Substitutions at the interface of an antibody Fv and a bacterial ferredoxin-type domain

The target is a bacterial 4Fe-4S ferredoxin-type domain, a member of a family of small proteins that carry electrons on iron-sulfur clusters. Every structure and every outcome described here is computed; none is measured in an assay.

Target sequence: MSLRKDDVFIAVELSDAVAGDPALGAKLDEVCPVGIFKGTESGADIVQENLDECVLCGLCYDAAPEGGVAVLKLYEDGAPLR

Starting design, an antibody Fv with heavy and light variable domains: VH: EVQLVESGGGLVQPGGSLRLSCAASEFTISDYWMSWVRQAPGKGLEWVSVIFYKDFTLYADSVKGRFTISRDNSKNTLYLQMNSLRAEDTGVYYCARTEKLTFKYWGQGTLVTVSS VL: DIQMTQSPSSLSASVGDRVTITCQASQDIVRRLNWYQQKPGKAPKLLIFDASNLETGVPSRFSASGSGTDFTFTISSLQPEDIATYYCHQGLIYPKTFGQGTRLEIK

Structure prediction before any mutation:
Amino acid sequence: MSLRKDDVFIAVELSDAVAGDPALGAKLDEVCPVGIFKGTESGADIVQENLDECVLCGLCYDAAPEGGVAVLKLYEDGAPLR
Amino acid sequence: EVQLVESGGGLVQPGGSLRLSCAASEFTISDYWMSWVRQAPGKGLEWVSVIFYKDFTLYADSVKGRFTISRDNSKNTLYLQMNSLRAEDTGVYYCARTEKLTFKYWGQGTLVTVSS
Amino acid sequence: DIQMTQSPSSLSASVGDRVTITCQASQDIVRRLNWYQQKPGKAPKLLIFDASNLETGVPSRFSASGSGTDFTFTISSLQPEDIATYYCHQGLIYPKTFGQGTRLEIK
Repeated sequence: MSLRKDDVFIAVELSDAVAGDPALGAKLDEVCPVGIFKGTESGADIVQENLDECVLCGLCYDAAPEGGVAVLKLYEDGAPLR
Repeated sequence: EVQLVESGGGLVQPGGSLRLSCAASEFTISDYWMSWVRQAPGKGLEWVSVIFYKDFTLYADSVKGRFTISRDNSKNTLYLQMNSLRAEDTGVYYCARTEKLTFKYWGQGTLVTVSS
Repeated sequence: DIQMTQSPSSLSASVGDRVTITCQASQDIVRRLNWYQQKPGKAPKLLIFDASNLETGVPSRFSASGSGTDFTFTISSLQPEDIATYYCHQGLIYPKTFGQGTRLEIK
């Protein structure tokens, strides 16, 4: 099961392994320049109201293991950023 | 009332440097994204640079490597360090608070003139 | 980079006229299109965000619509205080680019 939140602009998806890992949650919180991720004691959360602020920088992909994060461009039929 | 006041503009020779300041009031500058936008005389608006949370920064290609955006949270002030200035950098420089992918609050601008 | 092209570059109209300005993006920007008014010697002022939403305090004679690549800005009944240059602005990707501006004059 994965954590996912959608806006009109993008959807953001975290794998169960990333969403449940406080170290990865803290890393995602640290790297996102627009505050889409919040590190928690149990892992990571996605801040719904900040999804439309995404700058498509890809720093969250760099911070997580392959397949651990997806940014889906809903204006391009859900095409992944990477 | 949110206010932004730019300063530090002036006349400078090509190759020179200037540092612009933007003093913010009625909000904490570190809680928001801050941008510089410029306008050459008689021309349109051009985004120059933005500083995000965690001091992540982006620059227009025309200024990359020459300009540095920064802020001093203790002074609630945004800066633009402009090095290796060129004639095409001439214009009015506005600081702006970025909200919902827009520039809602603007200063009144400071004029930079790069001329021999 | 996303190119923003406004039409017309300048426009002259009478008080009470309906004025329309268009803006075209070089790629799909969804609804991330904003409109600014700039009066001579002043900073720009945000009028409309997300293609169609009026900013607080903006008179209802201003409106806008569009999505994708084609956007329209309208003043339903032109007033003397509307003399300004109008800019569209895409808010999708950095660099956040502006149209070249439309200078509006009153006859």

Binder residues carry the prefix H: (heavy chain) or L: (light chain), and target residues carry none. Numbering runs sequentially along each chain and does not follow an antibody numbering scheme.

The starting design sits across two kinds of surface. One is hydrophobic, formed by P33, V34, V55 and L59, with F9 and Y75 to one side. The other is acidic, formed by D29, E30, D52 and E53. The CDR-H2 loop covers much of the hydrophobic part: H:F52 packs against P33, V34 and V55, H:Y53 against P33 and V34, and H:F56 against P33 and L59. In the same loop, H:K54 reaches D29 and E30. H:W33 of CDR-H1 lies against V34 and E53, and H:K100 of CDR-H3 forms a salt bridge with D52. On the light chain, L:R32 contacts F9 and D52, L:L92 rests on F9 and Y75, L:V30 touches Y75, and L:Y94 meets V55. This is the first parent sequence. Each design below is compared with the parent of its moment, and replaces it only where stated.

1. Design 1 carries the substitution H:K54A in CDR-H2. It is predicted to bind more weakly than the parent sequence, which is retained. In the parent, H:K54 forms a salt bridge with D29, hydrogen-bonds to the backbone of D29 and lies against E30. The model gives no reliable placement for the alanine. The likely reason is charge: alanine offers nothing to pair with two neighbouring acids.

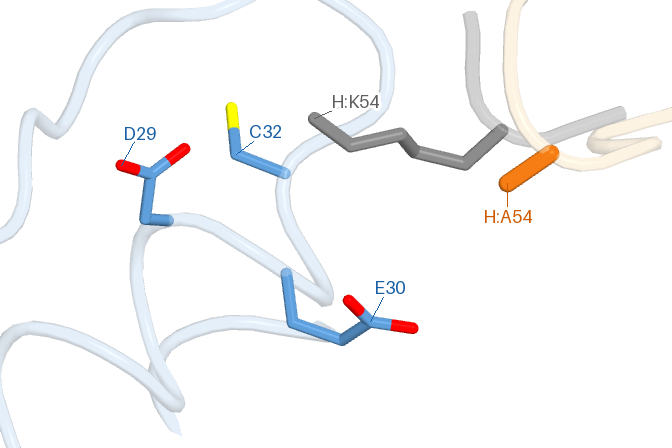
Close-up of H:K54A laid onto the earlier design's pose, with the old side chain in gray, the new one in orange and target residues D29, E30 and C32 in blue. In every panel, a dashed line is a polar contact in that particular model; the description keeps to bonds found in a majority of the models.

2. Design 2 combines H:F52I + L:L92K + L:Y94D, in CDR-H2 and CDR-L3. The outcome is a predicted loss, and the parent sequence stands. Before the change, H:F52 packs on P33, V34 and V55, L:L92 on F9 and Y75, and L:Y94 on V55. The new interface is not modelled confidently enough to read. Two of the new side chains place a charge beside a largely hydrophobic surface, which may be costly, but the three substitutions cannot be separated.

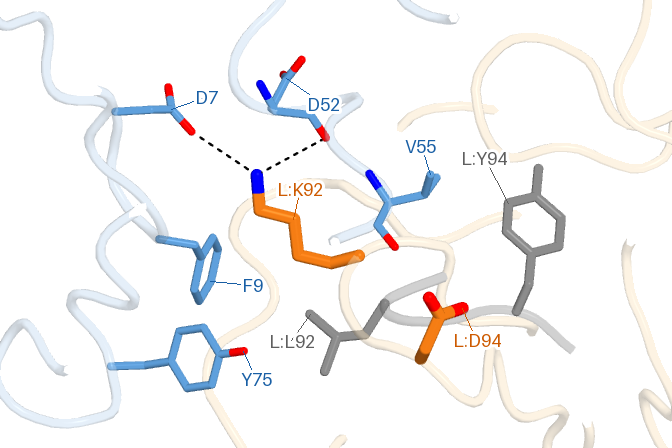
Close-up of L:L92K and L:Y94D with target residues D7, F9, D52, V55 and Y75.

3. Design 3 combines H:K54R in CDR-H2 with H:L101K in CDR-H3. Together they give a predicted gain, and this design becomes the parent sequence. H:R54 hydrogen-bonds to the backbone of E30 and packs against that residue, while the earlier salt bridge with D29 is no longer seen. H:L101 makes only marginal contact with D52 and E53, whereas H:K101 packs on E53 and forms a salt bridge with it. An added positive charge near these acids plausibly helps, though the pair does not show how much each substitution contributes.

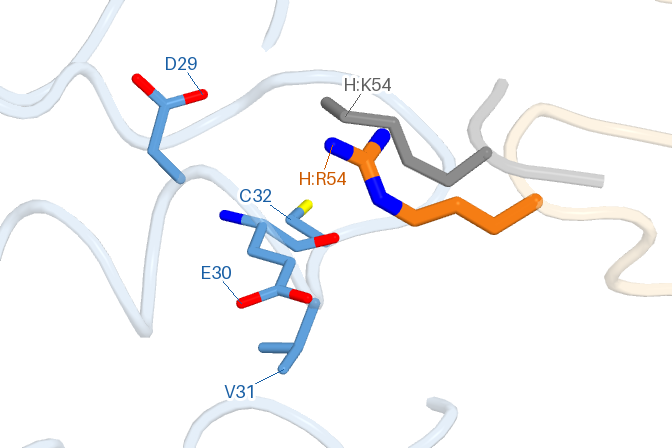
Close-up of H:K54R with target residues D29, E30, V31 and C32.

4. Design 4 carries H:K101H in CDR-H3. This single substitution is predicted to destabilize the complex, so the parent sequence keeps H:K101. Histidine still packs on E53 but loses the salt bridge that lysine makes there. The neighbouring H:K100 gains packing on E53, which evidently does not compensate. Histidine is mostly uncharged near neutral pH, so a weaker attraction to the acid is a reasonable inference.

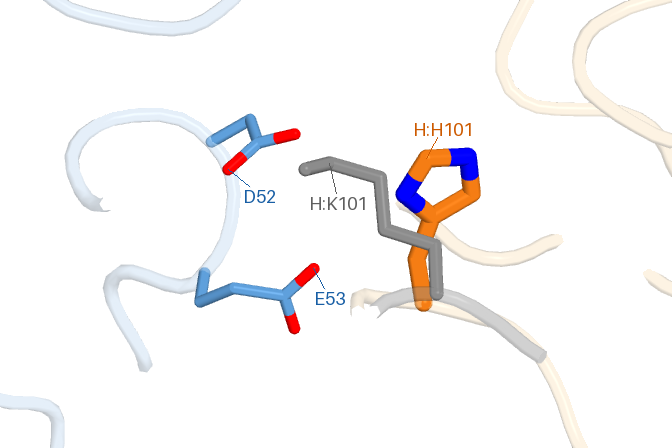
Close-up of H:K101H with target residues D52 and E53.

5. Design 5 combines H:W33M + H:R54Y + H:K101N, one substitution in each heavy-chain CDR. A large predicted loss results, and the parent sequence is unchanged. H:W33 had packed on V34 and E53, H:R54 had held E30, and H:K101 had paired with E53. None of the three replacements has a dependable modelled position. Two positive charges facing acidic residues disappear at once, which may explain part of the loss, but an aromatic side chain goes too, and the shares remain unknown.

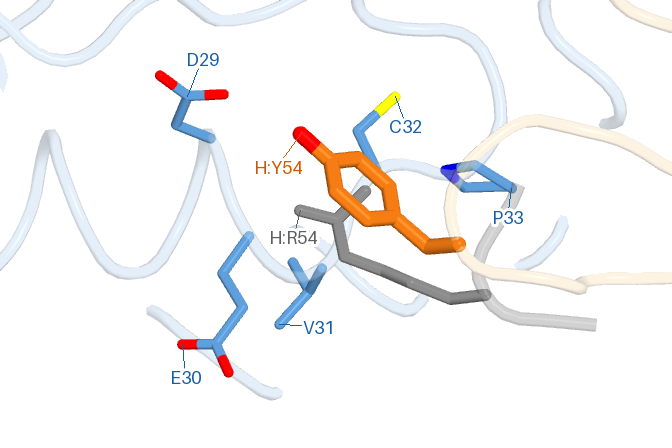
Close-up of H:R54Y with target residues D29, E30, V31, C32 and P33.

6. Design 6 combines H:Y53Q + H:R54K + H:K101A. It is predicted to bind far more weakly, and is not carried forward. H:Y53 packs on P33 and V34 in the parent sequence, with a further hydrogen bond between its backbone and that of P33. H:R54 and H:K101 contact E30 and E53 as before. The model of the new design is too uncertain to show what replaces these contacts. Glutamine lacks the aromatic ring that covers P33 and V34, and alanine lacks lysine's charge; either could contribute.

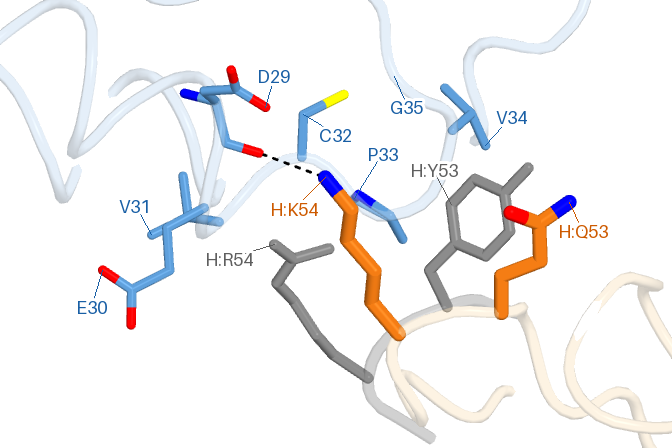
Close-up of H:R54K and H:Y53Q with target residues D29, E30, V31, C32, P33, V34 and G35.

7. Design 7 combines H:R54K + H:F56L, both in CDR-H2. The pair is predicted to destabilize the complex strongly, leaving the parent sequence in place. There, H:F56 packs on P33, V55, C57 and L59, a broad hydrophobic contact, and H:R54 holds E30. No trustworthy contacts can be assigned to the new side chains. Leucine is hydrophobic but has no flat ring, so reduced coverage is one possible cause, although H:R54K changes alongside it.

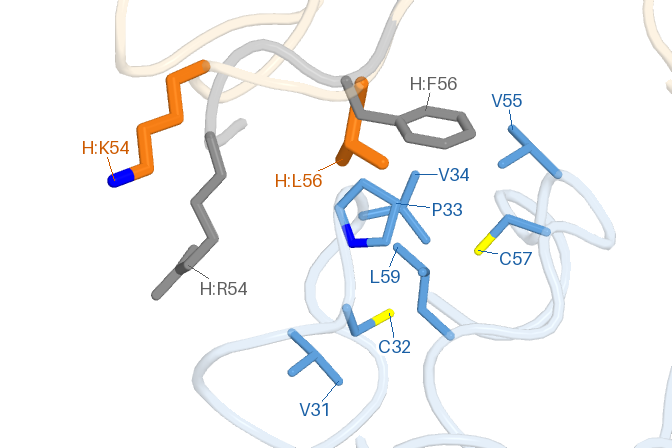
Close-up of H:F56L and H:R54K laid onto the earlier design's pose, with target residues V31, C32, P33, V34, V55, C57 and L59.

8. Design 8 carries H:W33F in CDR-H1. A predicted gain follows from this one substitution, and the design becomes the parent sequence. Phenylalanine keeps the packing on V34 and E53 that tryptophan has. Elsewhere, H:K101 gains a hydrogen bond to the backbone of D52. A smaller aromatic side chain may simply be less crowded here while preserving the contact.

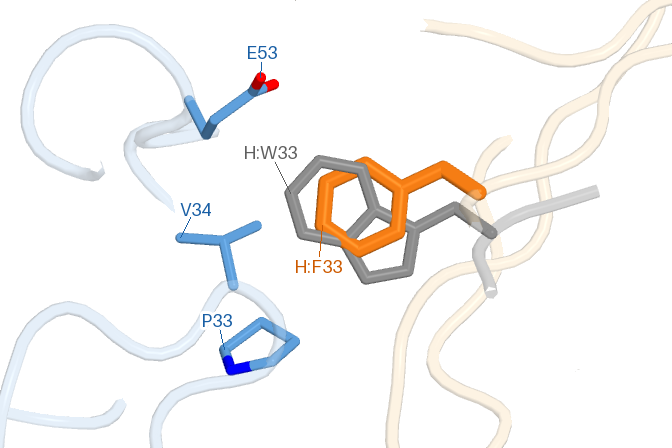
Close-up of H:W33F with target residues P33, V34 and E53.

9. Design 9 combines H:R54K with L:G91S + L:I93V in CDR-L3. Predicted binding is about the same, and the parent sequence is retained. H:K54 keeps the hydrogen bond to the backbone of E30 but loses arginine's packing on that residue. Position L:91 has no steady target contact in either form, and L:93 exchanges packing on Y75 for packing on F9. Lysine preserves the positive charge of arginine, which fits the small net effect, although changes that offset one another cannot be excluded.

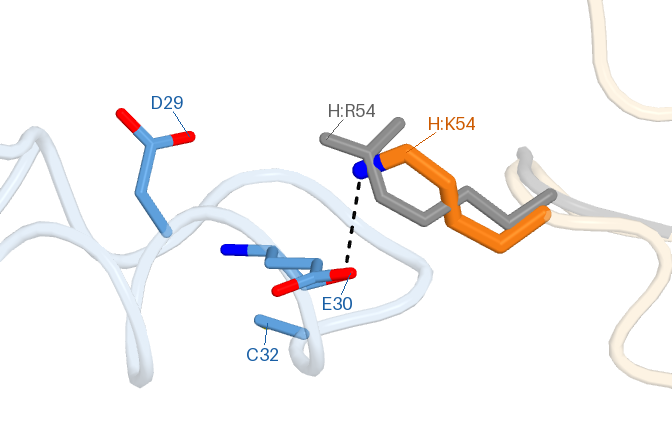
Close-up of H:R54K with target residues D29, E30 and C32.

10. Design 10 combines H:Y53W + H:R54W + H:L58V, all in CDR-H2. It is predicted to bind much more weakly than the parent sequence, which stays. The parent has H:Y53 on P33 and V34, H:R54 on E30, and H:L58 on V55. The altered loop has no confident modelled arrangement. One tryptophan removes the charge facing E30 and both add bulk, so either effect may matter; the valine cannot be judged separately.

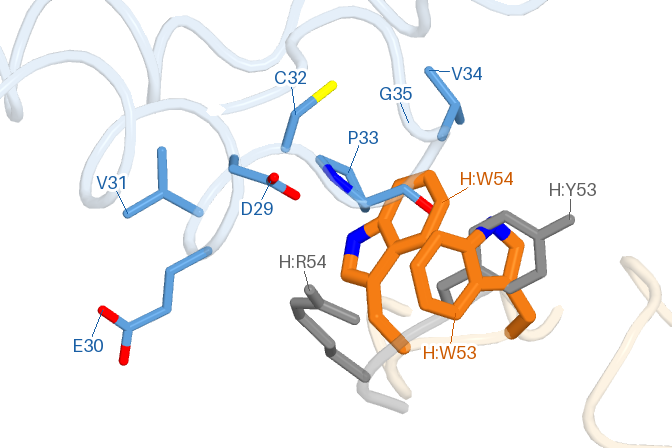
Close-up of H:R54W and H:Y53W laid onto the earlier design's pose, with target residues D29, E30, V31, C32, P33, V34 and G35.

11. Design 11 carries L:R32V in CDR-L1. The result is a predicted loss, and L:R32 remains in the parent sequence. The arginine forms salt bridges with D7 and D52 and packs on D52. Valine makes no lasting contact with the target, and H:K101 also loses its packing on E53. An uncharged side chain cannot pair with these two acids, which is the simplest reading.

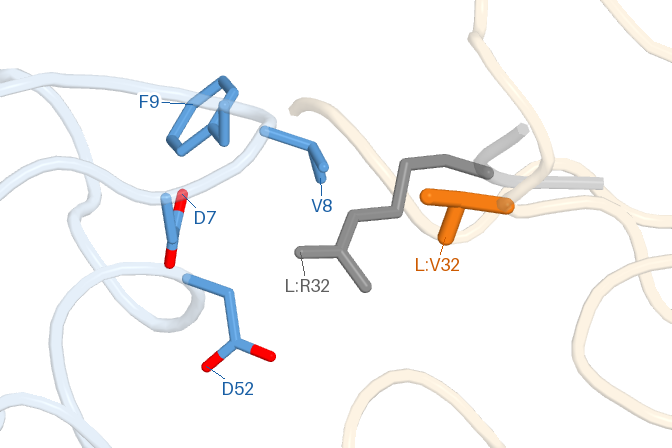
Close-up of L:R32V with target residues D7, V8, F9 and D52.

12. Design 12 combines H:F33W + H:F52Y, restoring the original tryptophan in CDR-H1 and altering CDR-H2. A large predicted loss is the outcome, and both phenylalanines stay in the parent sequence. H:F33 lies on V34 and E53, and H:F52 on P33, V34 and V55. The new side chains cannot be placed with confidence. Added bulk at one position and added polarity at the other are both possible causes, and this design does not distinguish them.

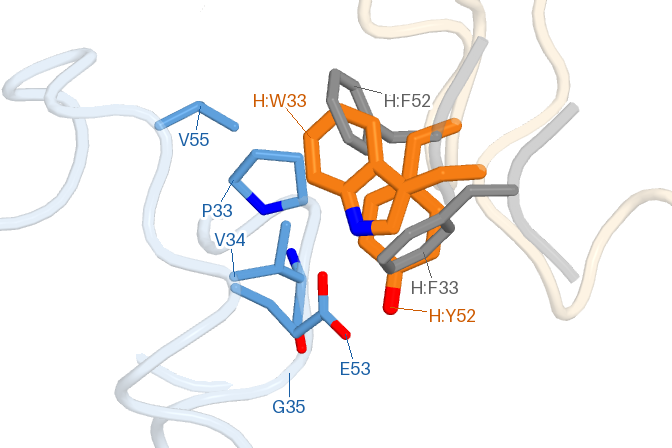
Close-up of H:F33W and H:F52Y laid onto the earlier design's pose, with target residues P33, V34, G35, E53 and V55.

13. Design 13 carries H:F56N in CDR-H2. On its own, the substitution is predicted to destabilize the complex severely, and it is not kept. H:F56 packs on P33, C57 and L59 in the parent sequence, while the asparagine has no reliable modelled pose. A small polar side chain is presumably a poor substitute for an aromatic ring on this hydrophobic ground.

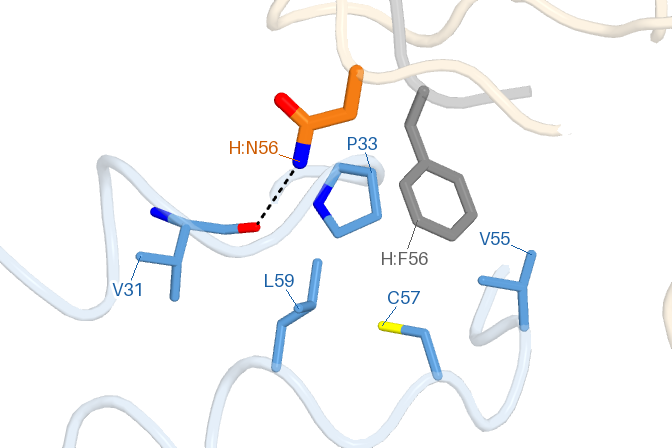
Close-up of H:F56N with target residues V31, P33, V55, C57 and L59.

14. Design 14 carries H:F56Y at the same position. It is predicted to bind more tightly, and becomes the parent sequence. Tyrosine retains the packing on P33 and L59, though contact with C57 is not seen, and the salt bridge between L:R32 and D52 is also absent from this model. The contacts therefore do not explain the gain. They show only that the aromatic packing largely survives the added hydroxyl.

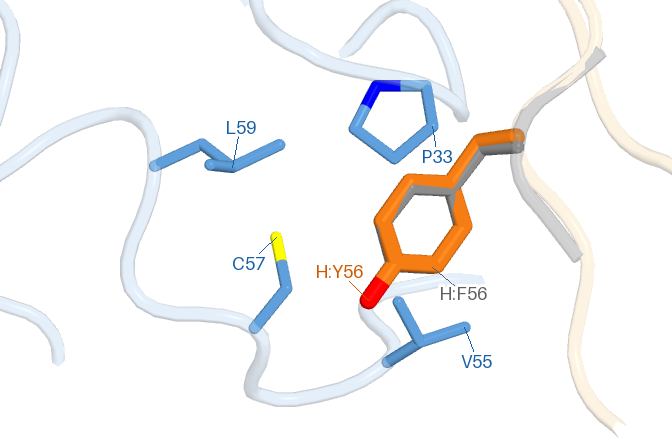
Close-up of H:F56Y with target residues P33, V55, C57 and L59.

15. Design 15 combines H:F33L in CDR-H1 with L:Y94L in CDR-L3. Predicted binding falls sharply, and the parent sequence is retained. H:F33 packs on V34 and E53, and L:Y94 on V55; neither leucine has a well-defined modelled position. Both substitutions replace an aromatic ring with a smaller aliphatic side chain, so lost coverage is plausible, but the loss cannot be assigned to one chain.

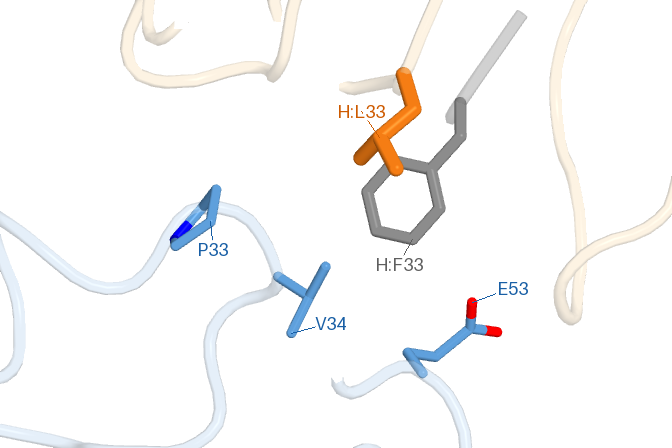
Close-up of H:F33L with target residues P33, V34 and E53.

16. Design 16 combines H:E99K in CDR-H3 with L:R31Y in CDR-L1 and L:L92M in CDR-L3. The three together are predicted to stabilize the complex, and the design becomes the parent sequence. L:Y31 packs on V8, where L:R31 has no steady contact, and L:M92 keeps leucine's packing on F9 and Y75. L:V30 also gains contact with V8, and the L:R32 salt bridge with D52 returns, while H:L58 loses its packing on V55. Position H:99 contacts E53 only marginally in either form, but exchanging an acid for a base near an acidic surface is plausibly favourable. No single substitution can be credited.

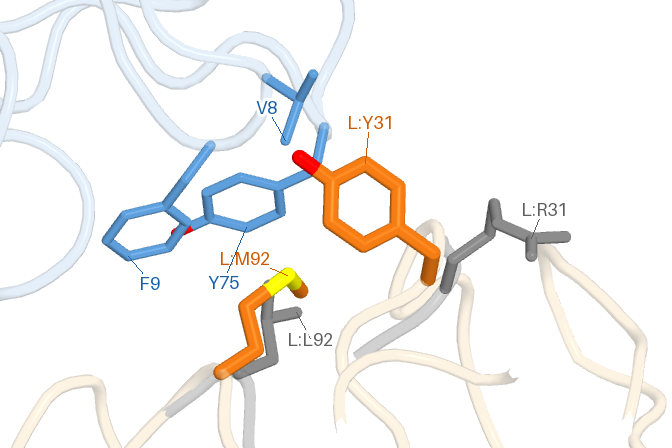
Close-up of L:L92M and L:R31Y with target residues V8, F9 and Y75.

17. Design 17 combines H:F52Y in CDR-H2 with H:T98L in CDR-H3. The pair gives a large predicted loss and is not carried forward. Even so, H:Y52 shows the same packing on P33, V34 and V55 as phenylalanine, and position H:98 has no steady target contact before or after. The listed contacts leave the loss unexplained.

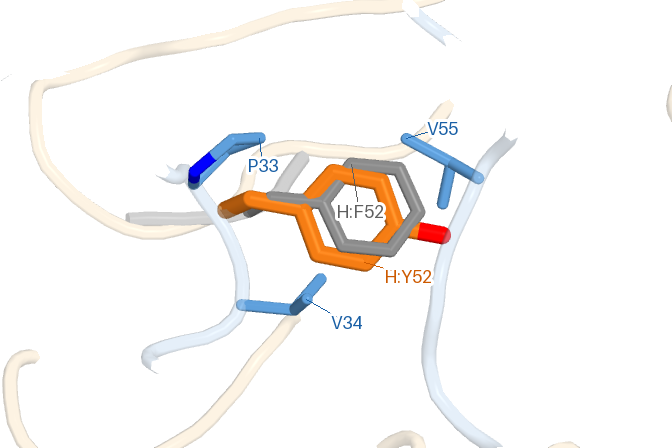
Close-up of H:F52Y with target residues P33, V34 and V55.

18. Design 18 carries H:F52Y alone. It too is predicted to bind far more weakly, and the parent sequence stands. The substitution is thus sufficient for a large loss without H:T98L. Packing on P33, V34 and V55 is again unchanged, so the contacts do not reveal the cause; a polar hydroxyl that suits this hydrophobic surroundings poorly is a tentative explanation.

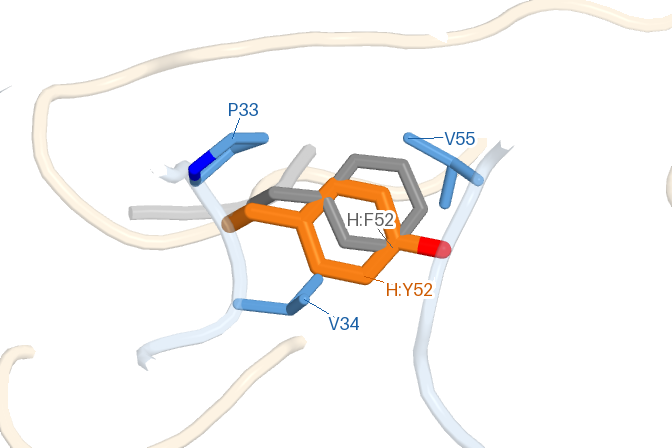
Close-up of H:F52Y with target residues P33, V34 and V55.

The best design overall is therefore design 16, a large predicted gain over the starting design. It carries H:W33F + H:K54R + H:F56Y + H:E99K + H:L101K + L:R31Y + L:L92M.

Sequence of the best design: VH: EVQLVESGGGLVQPGGSLRLSCAASEFTISDYFMSWVRQAPGKGLEWVSVIFYRDYTLYADSVKGRFTISRDNSKNTLYLQMNSLRAEDTGVYYCARTKKKTFKYWGQGTLVTVSS VL: DIQMTQSPSSLSASVGDRVTITCQASQDIVYRLNWYQQKPGKAPKLLIFDASNLETGVPSRFSASGSGTDFTFTISSLQPEDIATYYCHQGMIYPKTFGQGTRLEIK

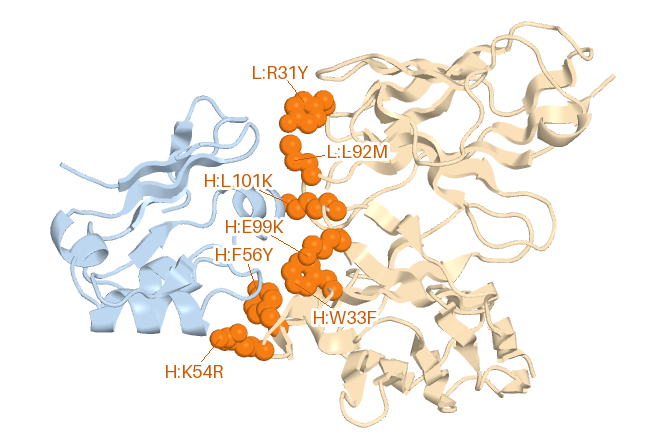
The whole final complex, with the target in pale blue, the binder in pale orange, and the side chains that differ from the start as orange spheres.

For this target, the predictions favor a binder that joins an aromatic, hydrophobic centre to positive charges around it. At the centre, H:52 favors phenylalanine: tyrosine alone brings a large predicted loss despite unchanged packing. H:56 also favors an aromatic ring, but here tyrosine is predicted to surpass phenylalanine, and asparagine is strongly disfavored. The same hydroxyl thus has opposite predicted effects at two positions in one loop, so each site needs its own test. At H:33, phenylalanine is favored over tryptophan. Methionine and leucine appear there only in combinations with large predicted losses, as do the replacements tried for H:Y53, which also holds P33 through its backbone.

Around the centre, positive side chains suit the acidic residues. H:54 favors lysine over alanine, and arginine and lysine may be nearly interchangeable, since their direct exchange is tested only alongside other changes. H:101 favors lysine over histidine, and L:32 favors arginine over valine. H:K100, never varied, contacts E49, D52 and E53 in the final model. The lysine at H:99 arrives with two other substitutions, so its own value is open.

On the light chain, tyrosine at L:31 and methionine at L:92 accompany a predicted gain without being proven individually, and L:Y94 is replaced only in combinations that lose. The predictions advise against removing positive charge near D29, E30, D52 and E53, and against placing small polar side chains over P33, C57 and L59. They also caution against reading retained contacts as retained affinity, as H:F52Y shows.